A binder for this site faced a mixed chemical problem: the target's helices presented aromatic and aliphatic side chains, which favor burial, beside charged groups, which need water or a polar partner. The target was a CBS domain-containing protein from Gammaproteobacteria, possibly just one domain of it.

Target sequence: MKVEDIMSSNVTCINMDERLITVRALFIKHKFHHLMVVNNNNELVAVISERDYFKATNSNQELPTANDKDLAMLNKRVHQIVSKKLVAIQQLSSFGEAIKIFHDTGVSCLPVINSQNKPVGILTWRDIVKWLYNKVSIPKT

Starting minibinder, 66 residues: SSYYDEEENRRDMIIFPPMASLLRQYMKENGISTSKVDRIVESGDPDYKKQKRRLAGIVLELFGDQ

Here is the predicted structure of the unmutated complex.
Amino acid sequence: MKVEDIMSSNVTCINMDERLITVRALFIKHKFHHLMVVNNNNELVAVISERDYFKATNSNQELPTANDKDLAMLNKRVHQIVSKKLVAIQQLSSFGEAIKIFHDTGVSCLPVINSQNKPVGILTWRDIVKWLYNKVSIPKT
Amino acid sequence: SSYYDEEENRRDMIIFPPMASLLRQYMKENGISTSKVDRIVESGDPDYKKQKRRLAGIVLELFGDQ
């Protein structure tokens, strides 16, 4: 069984050269919790969570008295704030390899890439629970 | 990691009970002792990131060759 068989394939990407004001708009407009960050060749270079975004931009930019430096942060580009090591997995990797990464690293989600390093999905613990539910719920006849 | 810690722990709190329950169910149906899962649940440790990783170790042991 491979990662692609259990992953969620509906992912949202943003170019690393996009401005943080665009990132803010996407998180406000949608209820997703992460964005795949890609370069101009559509290769995955980072993942931004909503929390990572707020940590980087100071959450009081939505207040009327927000500091001018806080508001200027929204004009910065995505690549200027992403500095964390990327933890990702190949779509053809085994289920066991994915679980080992979750176990060893403690990440809550795992971006999935193809052989050209392009994002094709995301694997979360919700996907693992769904798989496990199906495994124990199917009666043997 | 880069994902925000408080929101992740809250999501892990939602995920942990059904995951533990499903693992116990699978173990019972296959004649496997549930003691490893039971010890995790009975610890009462509120750090769900840690608890999730401990359950991941059990998933790896049971299904790692899948």

All structures were computed, and so was each verdict on whether binding rose, fell or held; nothing was measured. Each candidate was built on the best design so far and compared with it. Edits always refer to the binder, whose first and third helices faced the target.

The first candidate carried E7K, E8A, L60R and Q66A. Leu60 had rested on the target's Gly96, Ile99 and Lys100, and Gln66 had shared a backbone hydrogen bond with its Met1. The binder was now predicted to bind less readily. Its Lys7 gained a salt bridge to the target's Glu50, but Ala66 lost contact and Arg60 approached the target's Lys100, suggesting charge repulsion.

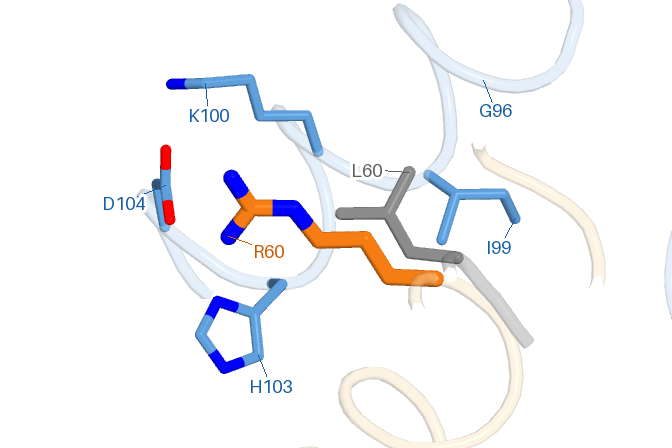
L60R near the target's Gly96, Ile99 and Lys100, with the old side chain gray, the new one orange and target residues blue. Only one of the repeated predictions is pictured each time, with dashes for its possible hydrogen bonds; the text counts only contacts that most of the models share.

Next came S2N, L23F, K52R and R53F. Arg53 had hydrogen-bonded to the target backbone at His103 and Asp104, while Leu23 and Lys52 touched the target's Leu132 and Trp125, respectively. What followed for predicted binding was severe impairment. Phe53 lay against the target's His103, but a phenyl ring cannot donate those hydrogen bonds, a plausible cost.

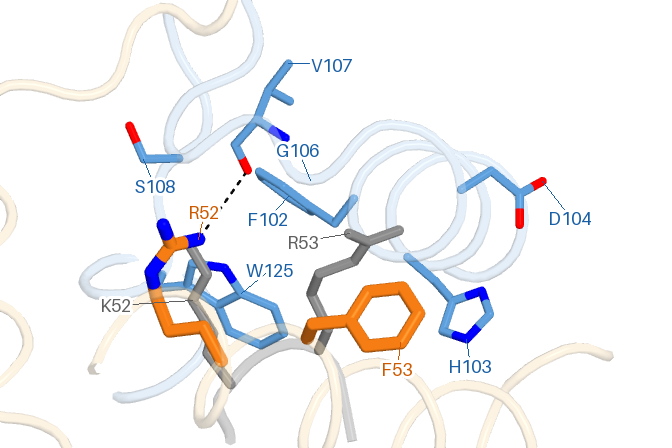
R53F and K52R near the target's His103, Asp104 and Trp125.

Y3F, Y4R, A56V and L60S altered both helices. Tyr4 had leaned on the target's Arg51, Ala56 on its His103 and Trp125, and Leu60 on the patch around its Ile99. This variant showed a large loss in computed affinity. Arg4 and Ser60 only grazed the target, and Arg53 lost its hydrogen bonds. A small, polar serine probably covered that patch poorly.

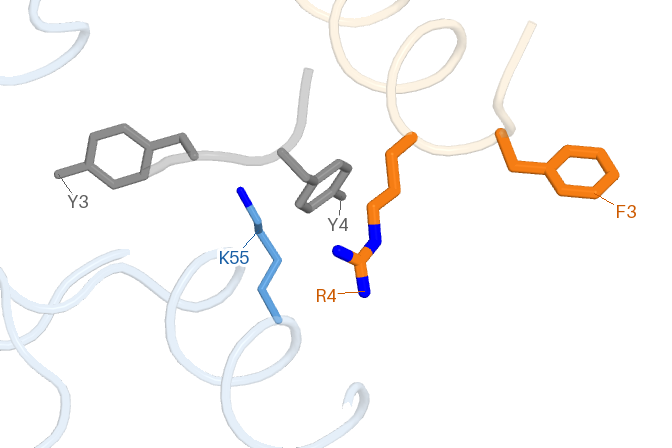
Y4R and Y3F near the target's Lys55, with the old binder laid onto the new pose.

Another candidate combined Y4E, K52R, A56K and F63A. Besides the three contacts already described, it altered Phe63, which had nestled among the target's Phe95, Trp131, Leu132 and Lys135. In the model, it looked like a long step backward. No reliable pose emerged, so blame could not be assigned, although alanine removed a substantial hydrophobic surface.

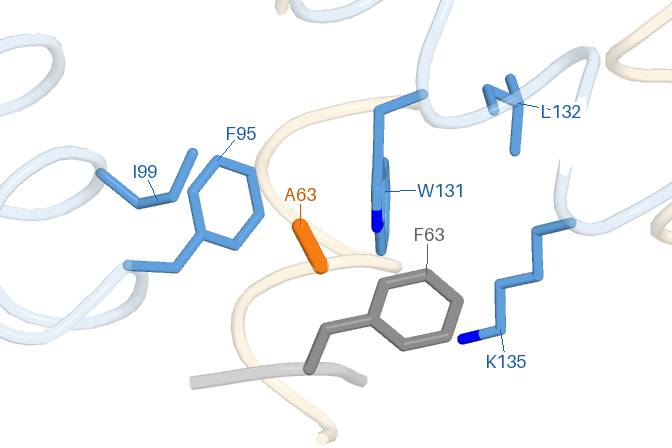
F63A near the target's Phe95, Trp131, Leu132 and Lys135.

S2G, Y3H, Y4M and A56K changed two residues without steady contacts, plus Tyr4 at the target's Arg51 and Ala56 at its His103 and Trp125. The set was predicted to be roughly binding-neutral, and was not kept. The binder shifted, with Lys56 still against the target's Trp125. New contacts from Val59, Leu60 and the Gly64 backbone may have offset losses nearby.

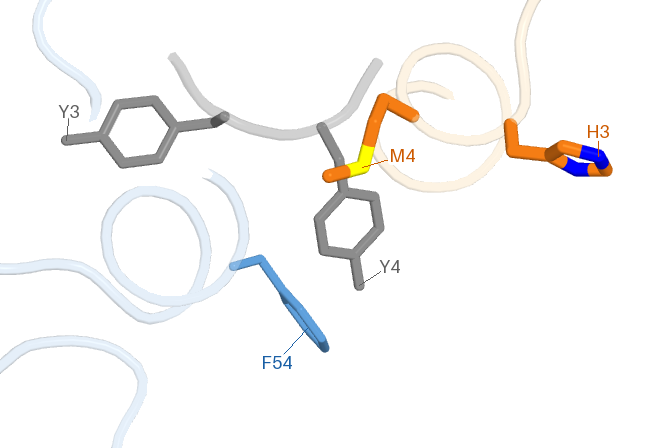
Y4M and Y3H near the target's Phe54, with the old binder laid onto the new pose.

Y4E, M19Y and Q25W all fell in the first helix. Tyr4 had met the target's Arg51, Met19 its Trp125 and Val129, and Gln25 its Val136. With these edits in place, expected affinity was much lower, and the binder could not be placed with confidence. The new rings might have crowded the interface, but this was also a second loss involving Glu4.

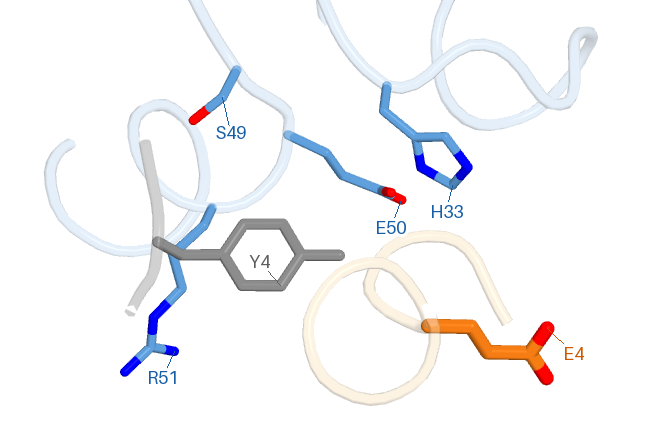
Y4E near the target's Glu50 and Arg51, with the variant laid onto the earlier pose.

The next candidate held E7L, E29Q and Q66I. Glu7 had lacked a steady partner, Glu29 had brushed the target's Val136, and Gln66 had bonded to its Met1 backbone. The binder was predicted to bind more readily, and all three edits were carried forward. Gln29 hydrogen-bonded to the target's Val136 backbone, as an amide can and a carboxylate cannot to a carbonyl. Ile66 settled against the target's Phe95 and Trp131, while Leu7 made no steady contact. Either new interaction could have helped.

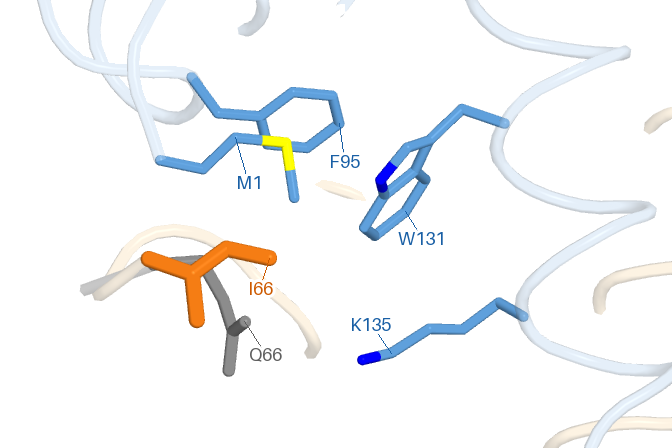
Q66I near the target's Met1, Phe95 and Trp131.

M27A, Q29E, K52I and I66Q reversed two of those edits, and also replaced the noncontacting Met27 and the Lys52 beside the target's Trp125. No net effect on binding was computed, so the best design so far stood. Ile52 kept the tryptophan contact, Gln66 regained its backbone bond, and Glu8 paired with the target's Arg51. Apparently neither Gln29 nor Ile66 was indispensable.

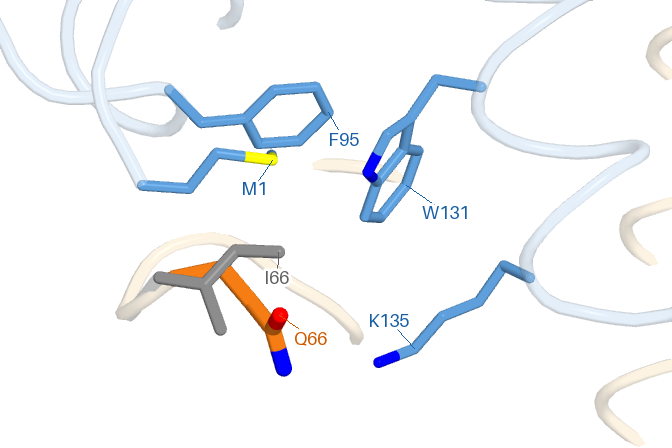
I66Q near the target's Met1, Phe95 and Trp131.

R11N, P18L and L60V followed. Arg11 had formed a salt bridge with the target's Glu50, Pro18 had touched its Val129, and Leu60 had covered its Gly96, Ile99 and Lys100. Predicted affinity hardly changed, and the edits were dropped. Asn11 hydrogen-bonded to the target's Arg126, Leu18 stayed on its Val129, and Val60 still reached its Ile99 and Lys100. A smaller aliphatic side chain seemed adequate there.

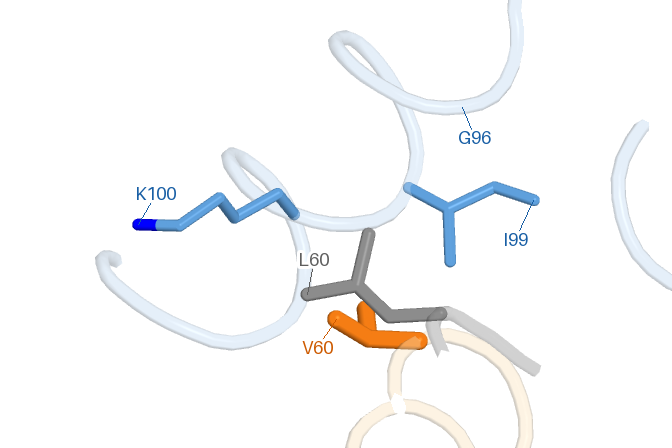
L60V near the target's Gly96, Ile99 and Lys100.

Then came Y4L, N9H, P17E and Y26W. Tyr4 had by now lain against the target's Phe54, Lys55 and Asn58, and Tyr26 against its Lys135; Asn9 and Pro17 had no steady partners. The mutant looked like an improvement in the model and became the best design so far. Leu4 fitted against the target's Arg51 and Phe54, and Trp26 stayed on its Lys135. The binder's Glu8 and Arg11 gained contacts with the target's Arg51 and His33. Better seating of the first helix was plausible, perhaps aided by removing a helix-disrupting proline, but no edit was isolated.

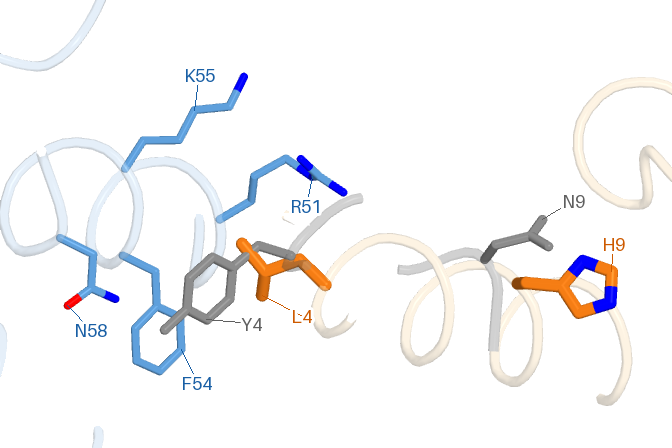
Y4L and N9H near the target's Arg51, Phe54, Lys55 and Asn58.

L23W, A56G, L60Y and I66M replaced residues that had touched the target's Leu132, Trp125, Ile99 and Trp131, respectively. The combination was a large predicted loss for binding, with no dependable pose. Bulky rings may have overfilled aliphatic positions, while glycine tends to loosen a helix.

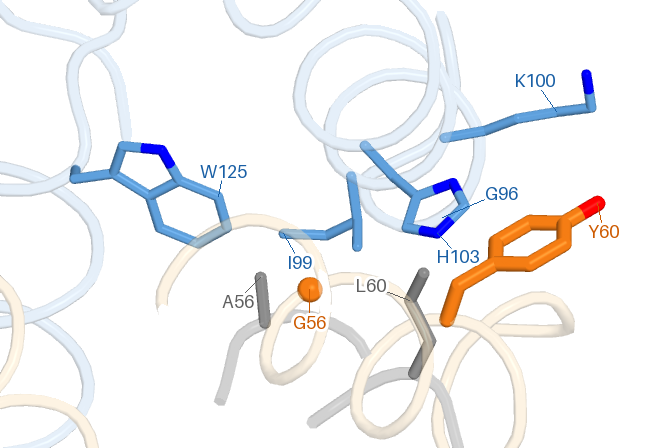
L60Y and A56G near the target's Ile99, Lys100, His103 and Trp125.

D5F, P18S, L23F and R53F altered Asp5's salt bridge to the target's Arg51, the contacts of Pro18 and Leu23 with its Val129 and Leu132, and Arg53's backbone bonds. Once they were in the sequence, computed affinity was far lower. Phe5 found no steady partner, and Phe53 touched the target's Gly106 and Trp125 without hydrogen bonding. Packing seemed a poor substitute for polar links, although Phe23 had also accompanied Phe53 in the earlier loss.

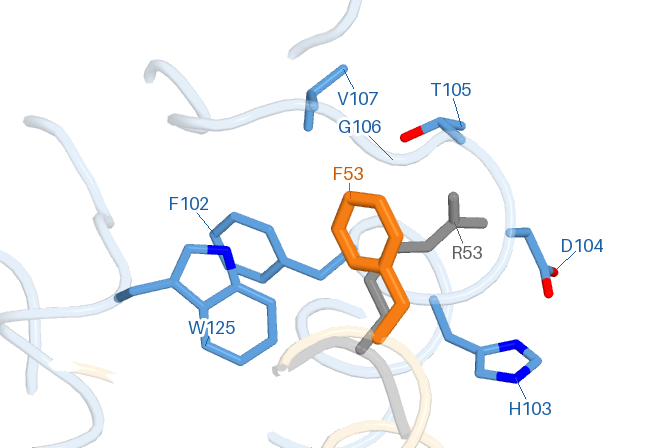
R53F near the target's His103, Asp104, Gly106 and Trp125.

Another candidate bore E8D, R11Q, L23I and R53Y. Glu8 and Arg11 had paired with the target's Arg51 and Glu50, Leu23 had touched its Leu132, and Arg53 had held its backbone. The binder was expected to bind less readily. Tyr53 did hydrogen-bond to the target's Phe102 backbone, but the shorter Asp8 and neutral Gln11 lost their salt bridges, which may have outweighed that.

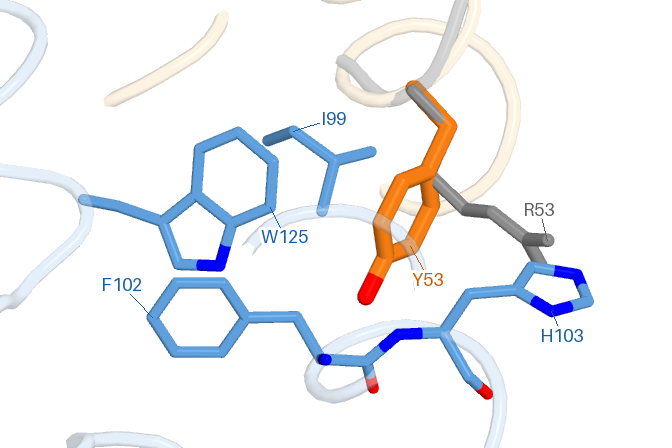
R53Y near the target's Phe102, His103 and Trp125, with the old binder laid onto the new pose.

I15V, L23M and Q25L changed the face of the first helix. Ile15 had spanned the target's Trp125, Arg126 and Val129, Leu23 had met its Leu132, and Gln25 its Val136. Little net effect on binding was predicted, and nothing was kept. Val15 reached only the tryptophan, while Met23 and Leu25 preserved their predecessors' contacts. Modest hydrophobic substitutions appeared tolerable here.

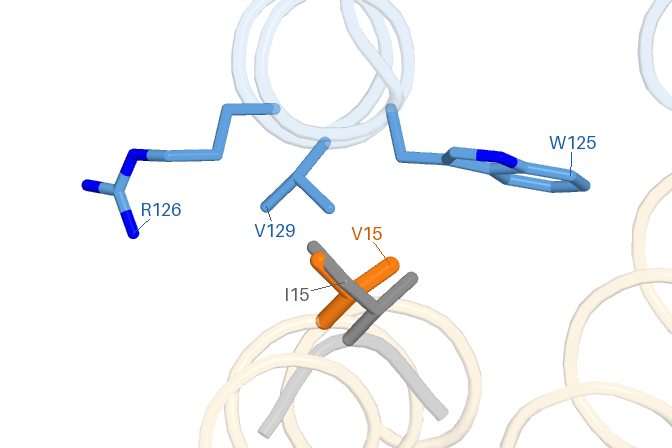
I15V near the target's Trp125, Arg126 and Val129.

L22M, R53E and L60A came next. Leu22 had rested on the target's Leu132, Tyr133 and Val136, Arg53 had bonded to its backbone, and Leu60 had covered its Ile99, Lys100 and His103. The variant showed a loss in modelled affinity. Met22 added a contact with the target's Val129, but Glu53 could not donate hydrogen bonds and Ala60 scarcely reached the surface. Either deficit could explain the result.

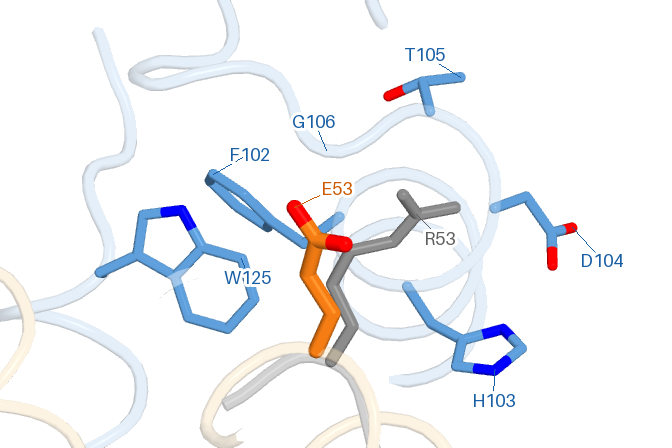
R53E near the target's His103, Asp104, Gly106 and Trp125.

D5E, I15V, L23A and A56F changed Asp5 at the target's Arg51, Ile15 and Ala56 around its Trp125, and Leu23 at its Leu132. The prediction looked like a major step backward. Phe56 touched more of the target, including Phe102 and Ile128, yet Glu5 lost the salt bridge, Ala23 barely made contact, and Met19 left the target's Trp125. The ring may have displaced its neighbors.

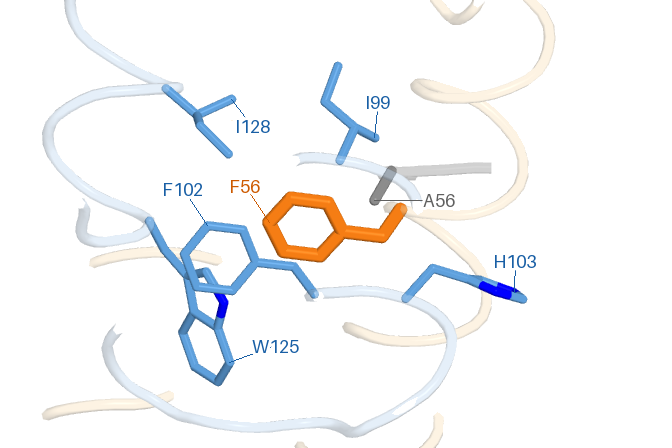
A56F near the target's Phe102, His103, Trp125 and Ile128.

L23R, L60S and I66V replaced hydrophobic residues lying on the target's Leu132, Ile99 and Trp131, respectively. Together they were a heavy loss for computed binding and yielded no credible pose. Putting a charge and a hydroxyl against nonpolar surfaces seemed a likelier cause than trimming the terminal isoleucine.

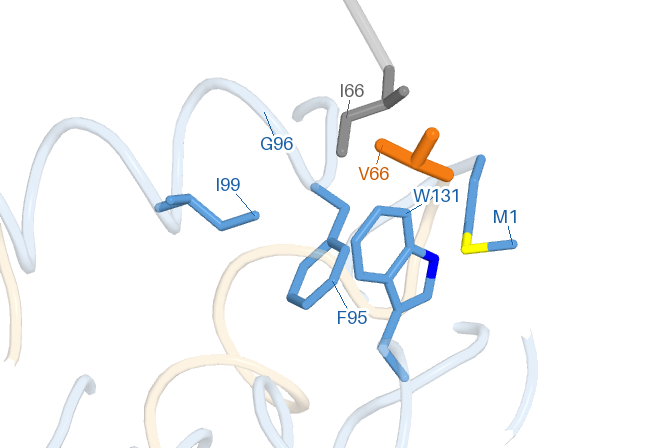
I66V near the target's Phe95 and Trp131, with the variant laid onto the earlier pose.

D5E, R11N and G57H were combined next. Asp5 had paired with the target's Arg51, Arg11 had engaged its His33 and Glu50, and Gly57 had skimmed its His103. With these edits, predicted affinity was lower. Glu5 and Asn11 formed no salt bridges, and His57 added little. Asn11 had been tolerated earlier, when it found a hydrogen bond; here it found none, which may have mattered.

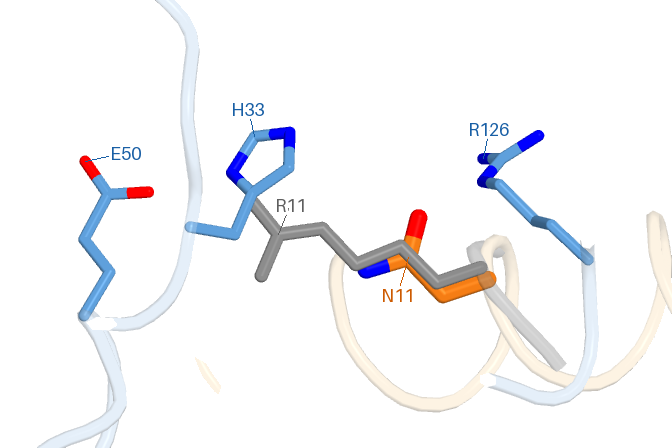
R11N near the target's His33, Glu50 and Arg126.

E8M, L22V and R53E altered Glu8's salt bridge to the target's Arg51, Leu22's contacts around its Tyr133, and Arg53's backbone bonds. The binder was predicted to bind less readily. Val22 retained its partners, but Met8 and Glu53 offered only packing, and Asp5 also lost its salt bridge. Missing polar links were the likeliest reason.

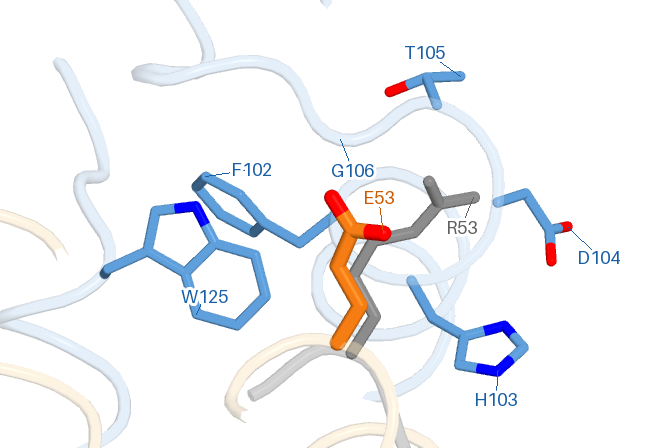
R53E near the target's His103, Asp104, Gly106 and Trp125.

The best design overall therefore carried Y4L, E7L, N9H, P17E, Y26W, E29Q and Q66I. It was predicted to bind far better than the start, with a confidently modelled interface.

Final sequence: SSYLDELEHRRDMIIFEPMASLLRQWMKQNGISTSKVDRIVESGDPDYKKQKRRLAGIVLELFGDI

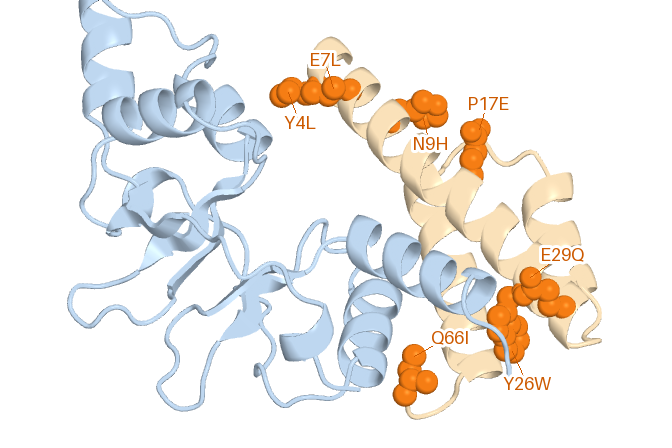
The final complex, with the target pale blue, the binder pale orange and side chains that differ from the start as orange spheres.

The predictions favored a hydrophobic center with polar anchors, although edits always came in groups, so each preference remained an inference. The binder's Ile15, Met19, Leu22 and Leu23 covered the target helix from Trp125 to Val136, with leucine or methionine preferred at position 23. On the third helix, small Ala56, leucine or valine at 60, and aromatic Phe63 suited the surface around the target's Trp125, Ile99 and Trp131. Leu4, Trp26, Gln29 and Ile66 served at the edges.

Among polar contacts, the predictions favored keeping Arg53 to hydrogen-bond with the target backbone at His103 and Asp104, since every candidate replacing it fared worse. They also favored Asp5 and Glu8 opposite the target's Arg51, and Arg11 opposite its Glu50 and His33. They argued against glutamate at binder position 4, aromatic rings at 23, 53, 56 or 60, charged residues at 23 or 60, and shrinking either of those two leucines to a very small side chain.